Target, a DNA-binding MarR family transcriptional regulator from Pseudomonadota: MHDGARLAAPEDRPLVCGDPTTCAGHGPDANCGDCGKGDVGNTLGLTVAILARRWAAHLDEVLAEAGFGVGQLAVLTLLQNRPAGLTQREAADLLAVSEAVMSTRTAALLSAGLVSRQTLIGDRRAHLLQITAEGRSAHDVWSKCLSCVQEQILESVGAEDLAVTQRTLEKIGAAVERLSEQEGRKLKPAPRRRPPAASGPRA

Starting design, an 82-residue minibinder: SELFQKLLEYAKNNPDPDEAIAKLRKAKKDLEKQLKDVEASDDKDSDEGKAKIRALKAQIIYIFLIIGMARLRRRYLRRKAQ

This is the structural model for those sequences.
Amino acid sequence: MHDGARLAAPEDRPLVCGDPTTCAGHGPDANCGDCGKGDVGNTLGLTVAILARRWAAHLDEVLAEAGFGVGQLAVLTLLQNRPAGLTQREAADLLAVSEAVMSTRTAALLSAGLVSRQTLIGDRRAHLLQITAEGRSAHDVWSKCLSCVQEQILESVGAEDLAVTQRTLEKIGAAVERLSEQEGRKLKPAPRRRPPAASGPRA
Amino acid sequence: SELFQKLLEYAKNNPDPDEAIAKLRKAKKDLEKQLKDVEASDDKDSDEGKAKIRALKAQIIYIFLIIGMARLRRRYLRRKAQ
């Protein structure tokens, strides 16, 4: 009765190879040499993108009433691993988000007392973000809640399949990073506006 | 912190997730009352009062996290029973 496990068809995104609407060269030329491997690769990339979004949205339900999202948890995780702290710009760069997004995330964490900010001695413009004791406790509770939710998500996935999947995704990720480096470094992300997707917190 | 670890284990392991959620919501209400009392007190602006307010606000966040997990666990268990 619940439709929550049903994956929506990809929105406006490509059908498998052999669909005349997405692969114009296929009908007249049966020699599409890339279709065998390309079909799996094309659908896999979209599947990963949709899964990541849905996974994050599911996890955000844990934090919805607290005003936290996966983005705030990412900041806490980053600072937990760096007890000396980071500037807001450094944190934004490491998480690959704009300074505006990082500012919003840190404002919520500062207001909740989970992160502190202090001016660096000798540089009045540099503000160091550090996780507080309360922030470390919140991170610990959140991480354990995440583990419980992940066990539920992965219940039907055998340990061997999970291990193979993780290795495969790591190989794909490494390839993407190599290709990005070959194209002359990280291009700065284009500025963009994201409309609120669903029920995000209203600011 | 040890209290919230025990609450998390309680919520993870309670075979009746509706009972767990109800008890967690009661604990959250008790913390909210404590926060309201401190914020209304003469000591709210002292160093000790400010620290207590900060701790209570963080503890309310911890309970929200645990309630959220318990609600997702309840939904999972209801689907699994079908």

The target's site is largely helical, with a hydrophobic patch (Val62, Phe68, Val141, Trp142, Cys145, Cys148, Val149) and several glutamates (Glu61, Glu65, Glu134, Glu155). The binder meets it with helix 3 and part of helix 1. Every structure and outcome here comes from computation, not experiment.

## Trial 1

Q: Does lysine in place of the binder's Phe64 improve affinity?

A: Yes, predicted affinity improves greatly, making this the running best. On helix 3, both side chains rest against target Glu65 and Ala66, but a positive charge probably suits the glutamate better. Binder Ile61, Leu65 and Ile67 also gain contacts.

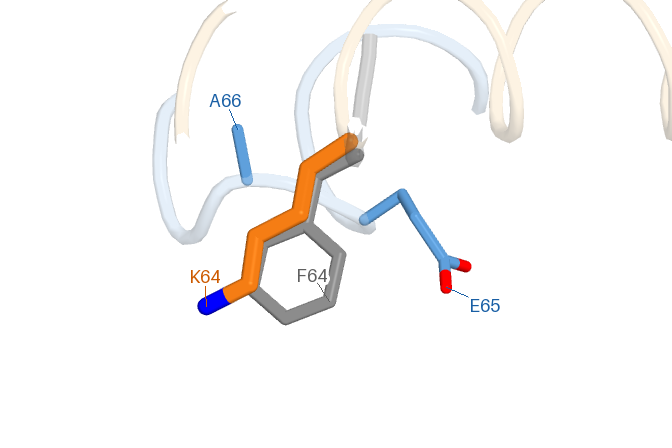
Lysine (orange) in place of Phe64 (gray), with target Glu65 and Ala66 (blue). These views use one predicted model apiece and draw its polar contacts as dashes; a bond that most other predictions lack is treated as absent in the text.

## Trial 2

Q: How do tryptophan in place of Lys64 and alanine in place of Arg71 affect binding?

A: Very negatively, by prediction, so neither is kept. Tryptophan moves to target Gly67 and Trp142, the Arg71 salt bridge to target Glu65 disappears, and the binder shifts, losing helix 1 contacts. Added bulk, lost charge or both could be responsible.

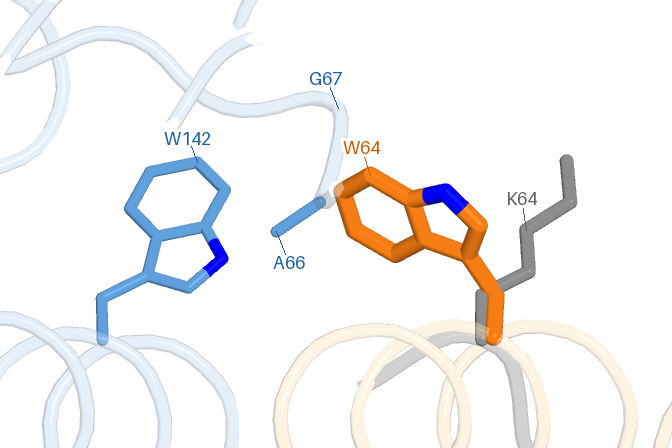
Tryptophan in place of Lys64, the old binder overlaid on the new pose, with target Ala66, Gly67 and Trp142.

## Trial 3

Q: Consider asparagine in place of Tyr62. Does it raise, lower or preserve binding?

A: It raises predicted binding and joins the running best. Tyrosine hydrogen-bonds to the backbone of target Glu134 and touches Ser137, Ala138 and Val141. The smaller asparagine keeps only Val141, so the contacts do not explain the gain.

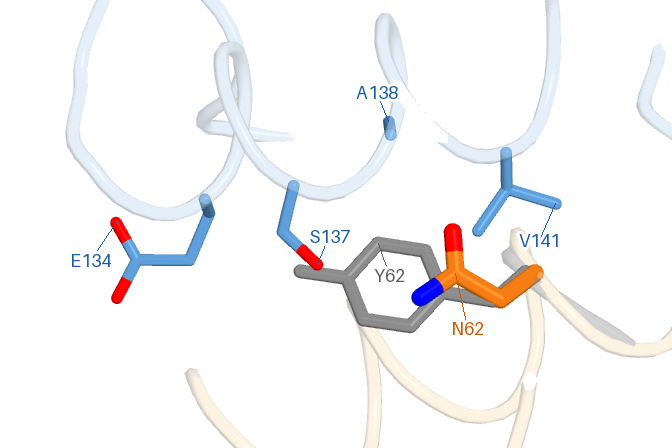
Asparagine in place of Tyr62, with target Glu134, Ser137, Ala138 and Val141.

## Trial 4

Q: Might methionine in place of Arg54 weaken binding?

A: No; similar binding is expected, and Arg54 stays. A salt bridge from helix 3 to target Glu134 gives way to glancing contact around target Ala112, suggesting the bridge is dispensable.

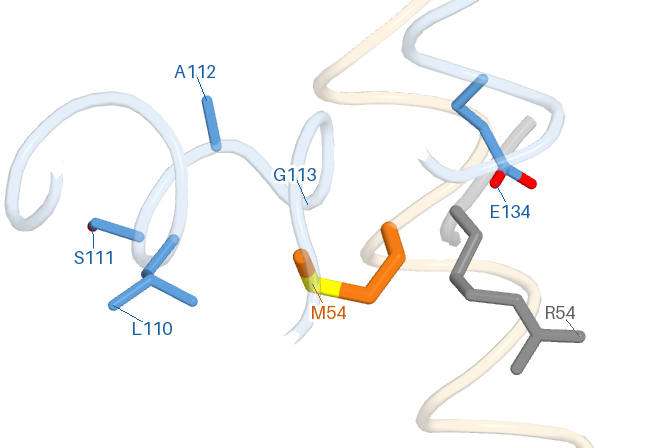
Methionine in place of Arg54, with target Ser111, Ala112, Gly113 and Glu134.

## Trial 5

Q: Does histidine in place of Arg75 improve affinity?

A: No, predicted affinity is steady, and Arg75 stays. The shorter histidine loses the salt bridge to target Glu61 and finds no lasting partner. New contacts from binder Tyr76 and Lys80 may compensate.

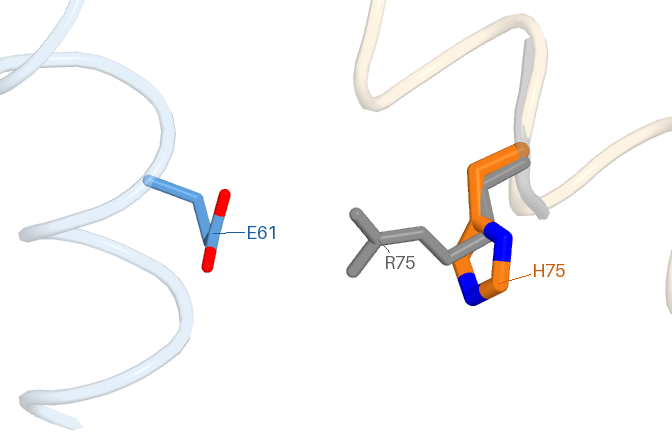
Histidine in place of Arg75, with target Glu61.

## Trial 6

Q: What is the impact of isoleucine in place of Met69?

A: Negative, as modelled, so Met69 stays. Isoleucine keeps target Cys145 and Cys148 and adds Val62, but binder Ala58, Ile66 and Tyr76 lose contacts. Its branching may seat helix 3 less well than flexible methionine does.

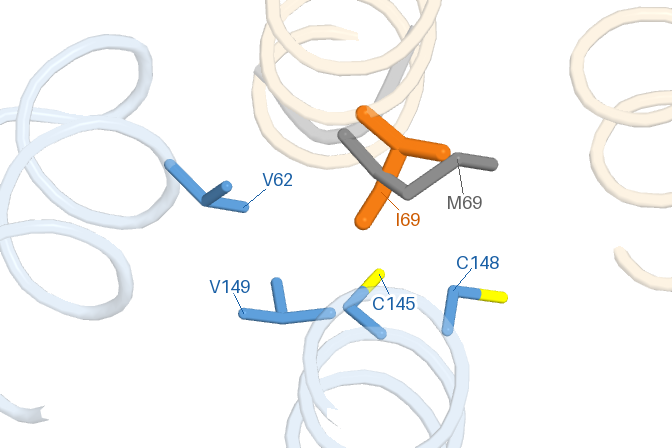
Isoleucine in place of Met69, with target Val62, Cys145 and Cys148.

## Trial 7

Q: Consider isoleucine in place of Phe4 and methionine in place of Leu72. Does binding rise, fall or hold?

A: Predicted binding rises, and both mutations carry forward. Position 4, on helix 1, only grazes target Val141 either way. Position 72 keeps target Val62 and trades Val149 for His58 and Glu61. Methionine's reach may help, but neither mutation is tested alone.

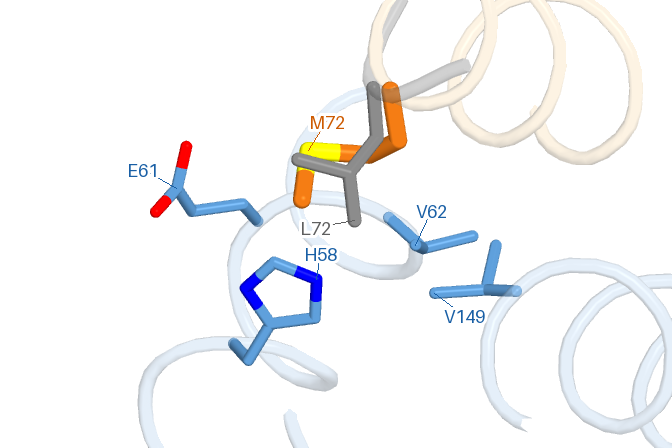
Methionine in place of Leu72, with target His58, Glu61, Val62 and Val149.

## Trial 8

Q: Might valine in place of Ile61 give poorer binding?

A: No; computed binding is similar, and Ile61 stays. Both lie against target Phe68, which apparently tolerates the smaller hydrophobic partner.

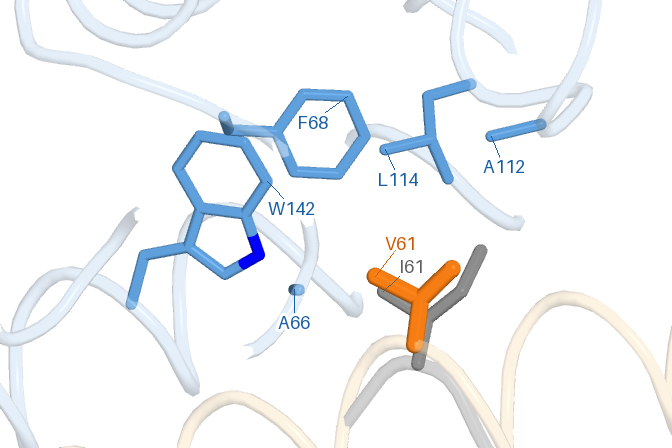
Valine in place of Ile61, with target Phe68, Leu114 and Trp142.

## Trial 9

Q: Do aspartate in place of Gln5 and valine in place of Ile66 improve affinity?

A: No, predicted affinity holds, and neither is kept. Aspartate turns a hydrogen bond with target Lys144 into a salt bridge, perhaps offset by repulsion from target Asp140. Position 66 switches from target Val141 to Cys145.

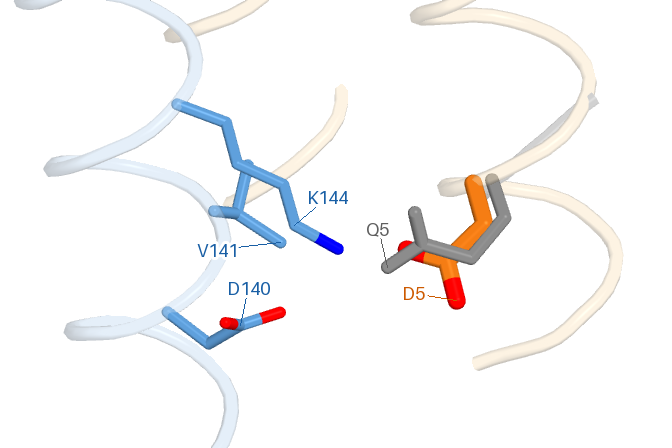
Aspartate in place of Gln5, with target Asp140 and Lys144.

## Trial 10

Q: How would you describe the impact of asparagine in place of Ala58 and histidine in place of Met72?

A: Negligible, by prediction, so the running best stands. Position 58 still touches target Glu134. Histidine keeps target Val62, exchanges Glu61 for Val149, and hydrogen-bonds to His58 and Gln152.

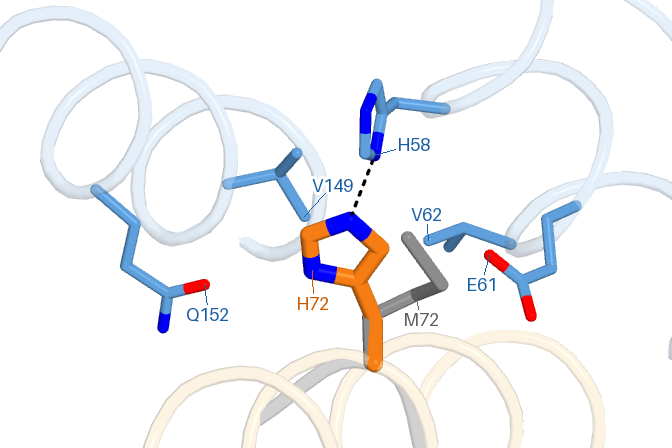
Histidine in place of Met72, with target His58, Val62, Val149 and Gln152.

## Trial 11

Q: Consider phenylalanine in place of Ile66. Does it raise, lower or preserve binding?

A: It lowers predicted binding, so Ile66 stays. The ring reaches target Cys145 as well as Val141, but binder Ala58 loses target Glu134. The extra bulk may crowd the interface.

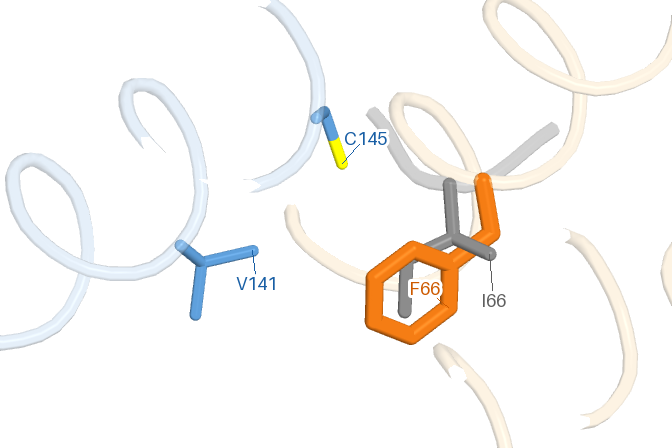
Phenylalanine in place of Ile66, with target Val141 and Cys145.

## Trial 12

Q: Might histidine in place of Met72, alone, weaken binding?

A: No; similar binding is expected, and the running best is unchanged. Histidine again loses target Glu61 and hydrogen-bonds to His58 and Gln152, perhaps just repaying the cost of burying a polar ring.

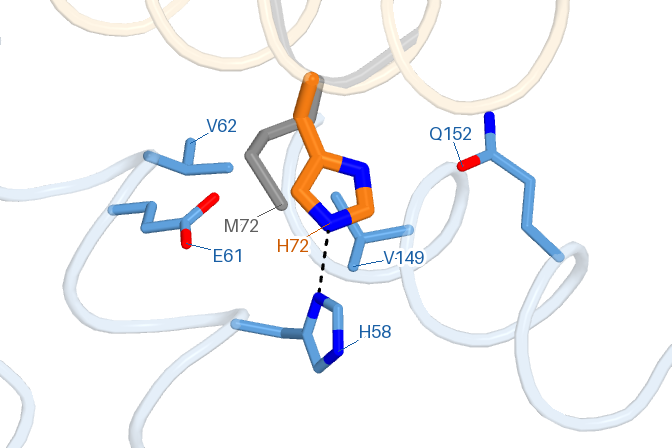
Histidine in place of Met72, with target His58, Glu61 and Gln152.

## Trial 13

Q: Do alanine in place of Leu65 and histidine in place of Met72 improve affinity?

A: Yes, predicted affinity improves, and both carry forward. Alanine gives up target Leu63 and Ala66 but keeps Trp142, which binder Ile61 now touches and Asn62 hydrogen-bonds to. Histidine repeats its earlier contacts. Since it is neutral alone, alanine appears decisive, at least in this pairing, perhaps by letting helix 3 settle closer.

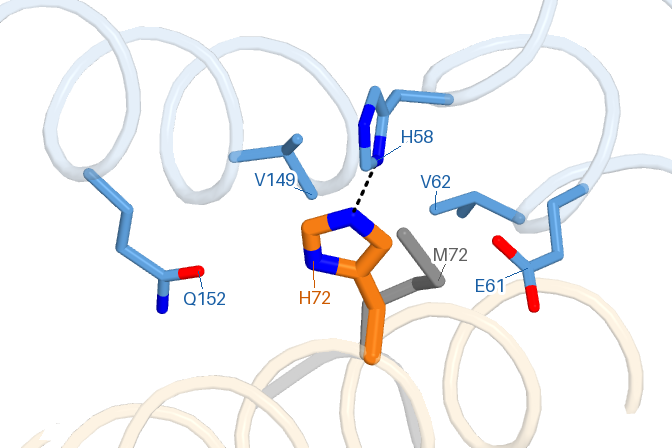
Histidine in place of Met72, with target His58, Val62, Val149 and Gln152.

## Trial 14

Q: What is the impact of glycine in place of Lys64?

A: Negligible, as computed, and Lys64 stays. Contact with target Glu65 and Ala66 nearly vanishes, so the gain in trial 1 may owe more to removing phenylalanine than to adding charge.

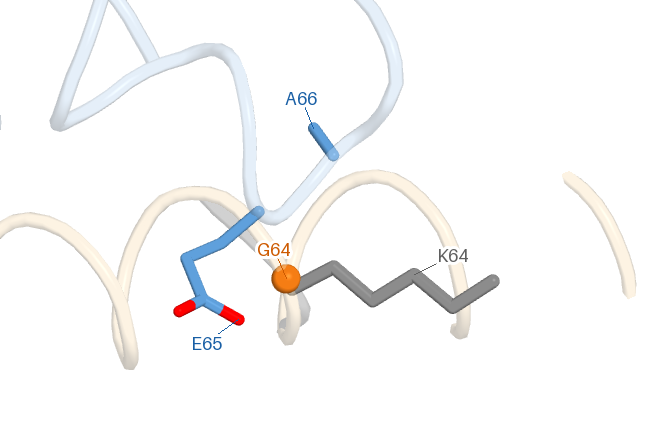
Glycine in place of Lys64, with target Glu65 and Ala66.

## Trial 15

Q: Consider threonine in place of His72. Does binding rise, fall or hold?

A: Predicted binding holds, and His72 stays. Threonine keeps target Val62 and Val149 but loses histidine's hydrogen bonds. Binder Tyr76 moves its hydrogen bond from target Glu155 to His58, possibly compensating.

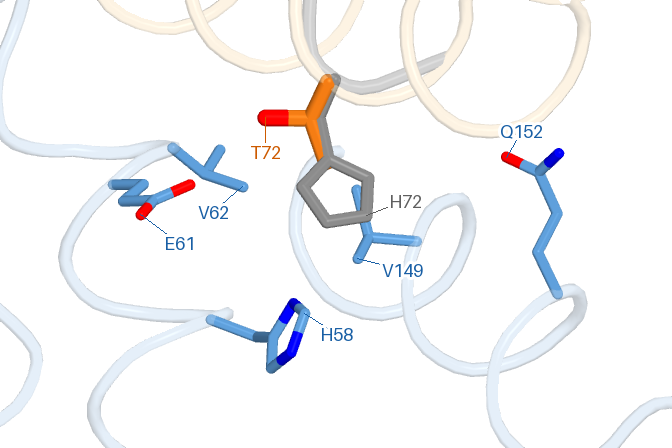
Threonine in place of His72, with target His58, Val62, Val149 and Gln152.

## What the target wants

The overall best comes from trial 13: SELIQKLLEYAKNNPDPDEAIAKLRKAKKDLEKQLKDVEASDDKDSDEGKAKIRALKAQIINIKAIIGMARHRRRYLRRKAQ

With Ile4, Asn62, Lys64, Ala65 and His72, it is predicted to bind far better than the start.

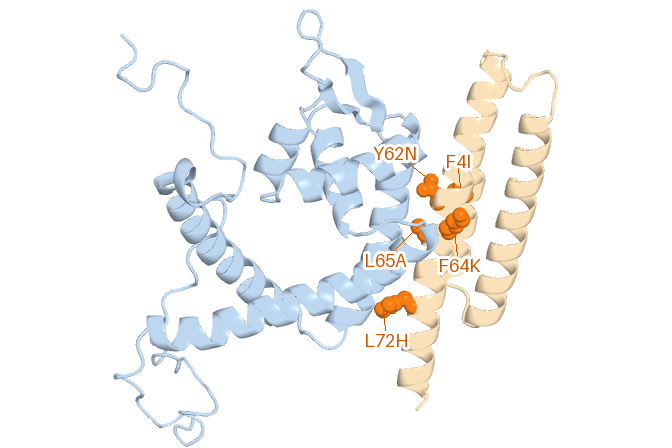
The final complex, with the target pale blue, the binder pale orange and changed side chains as orange spheres.

The predictions favor a helix 3 that covers the hydrophobic patch with modest side chains: isoleucine or valine at binder position 61, asparagine over tyrosine at 62, alanine at 65 (tested only with His72), isoleucine over phenylalanine at 66, and methionine over isoleucine at 69. Position 72 accepts methionine, histidine or threonine in the designs tried.

Around this core, helix 1 meets target Asp140 and Lys144, while binder Arg54, Arg71, Arg75 and Lys80 pair with target glutamates, although Arg54 and Arg75 each appear replaceable. The predictions favor avoiding large aromatics at binder positions 62, 64 and 66, even where they add contacts.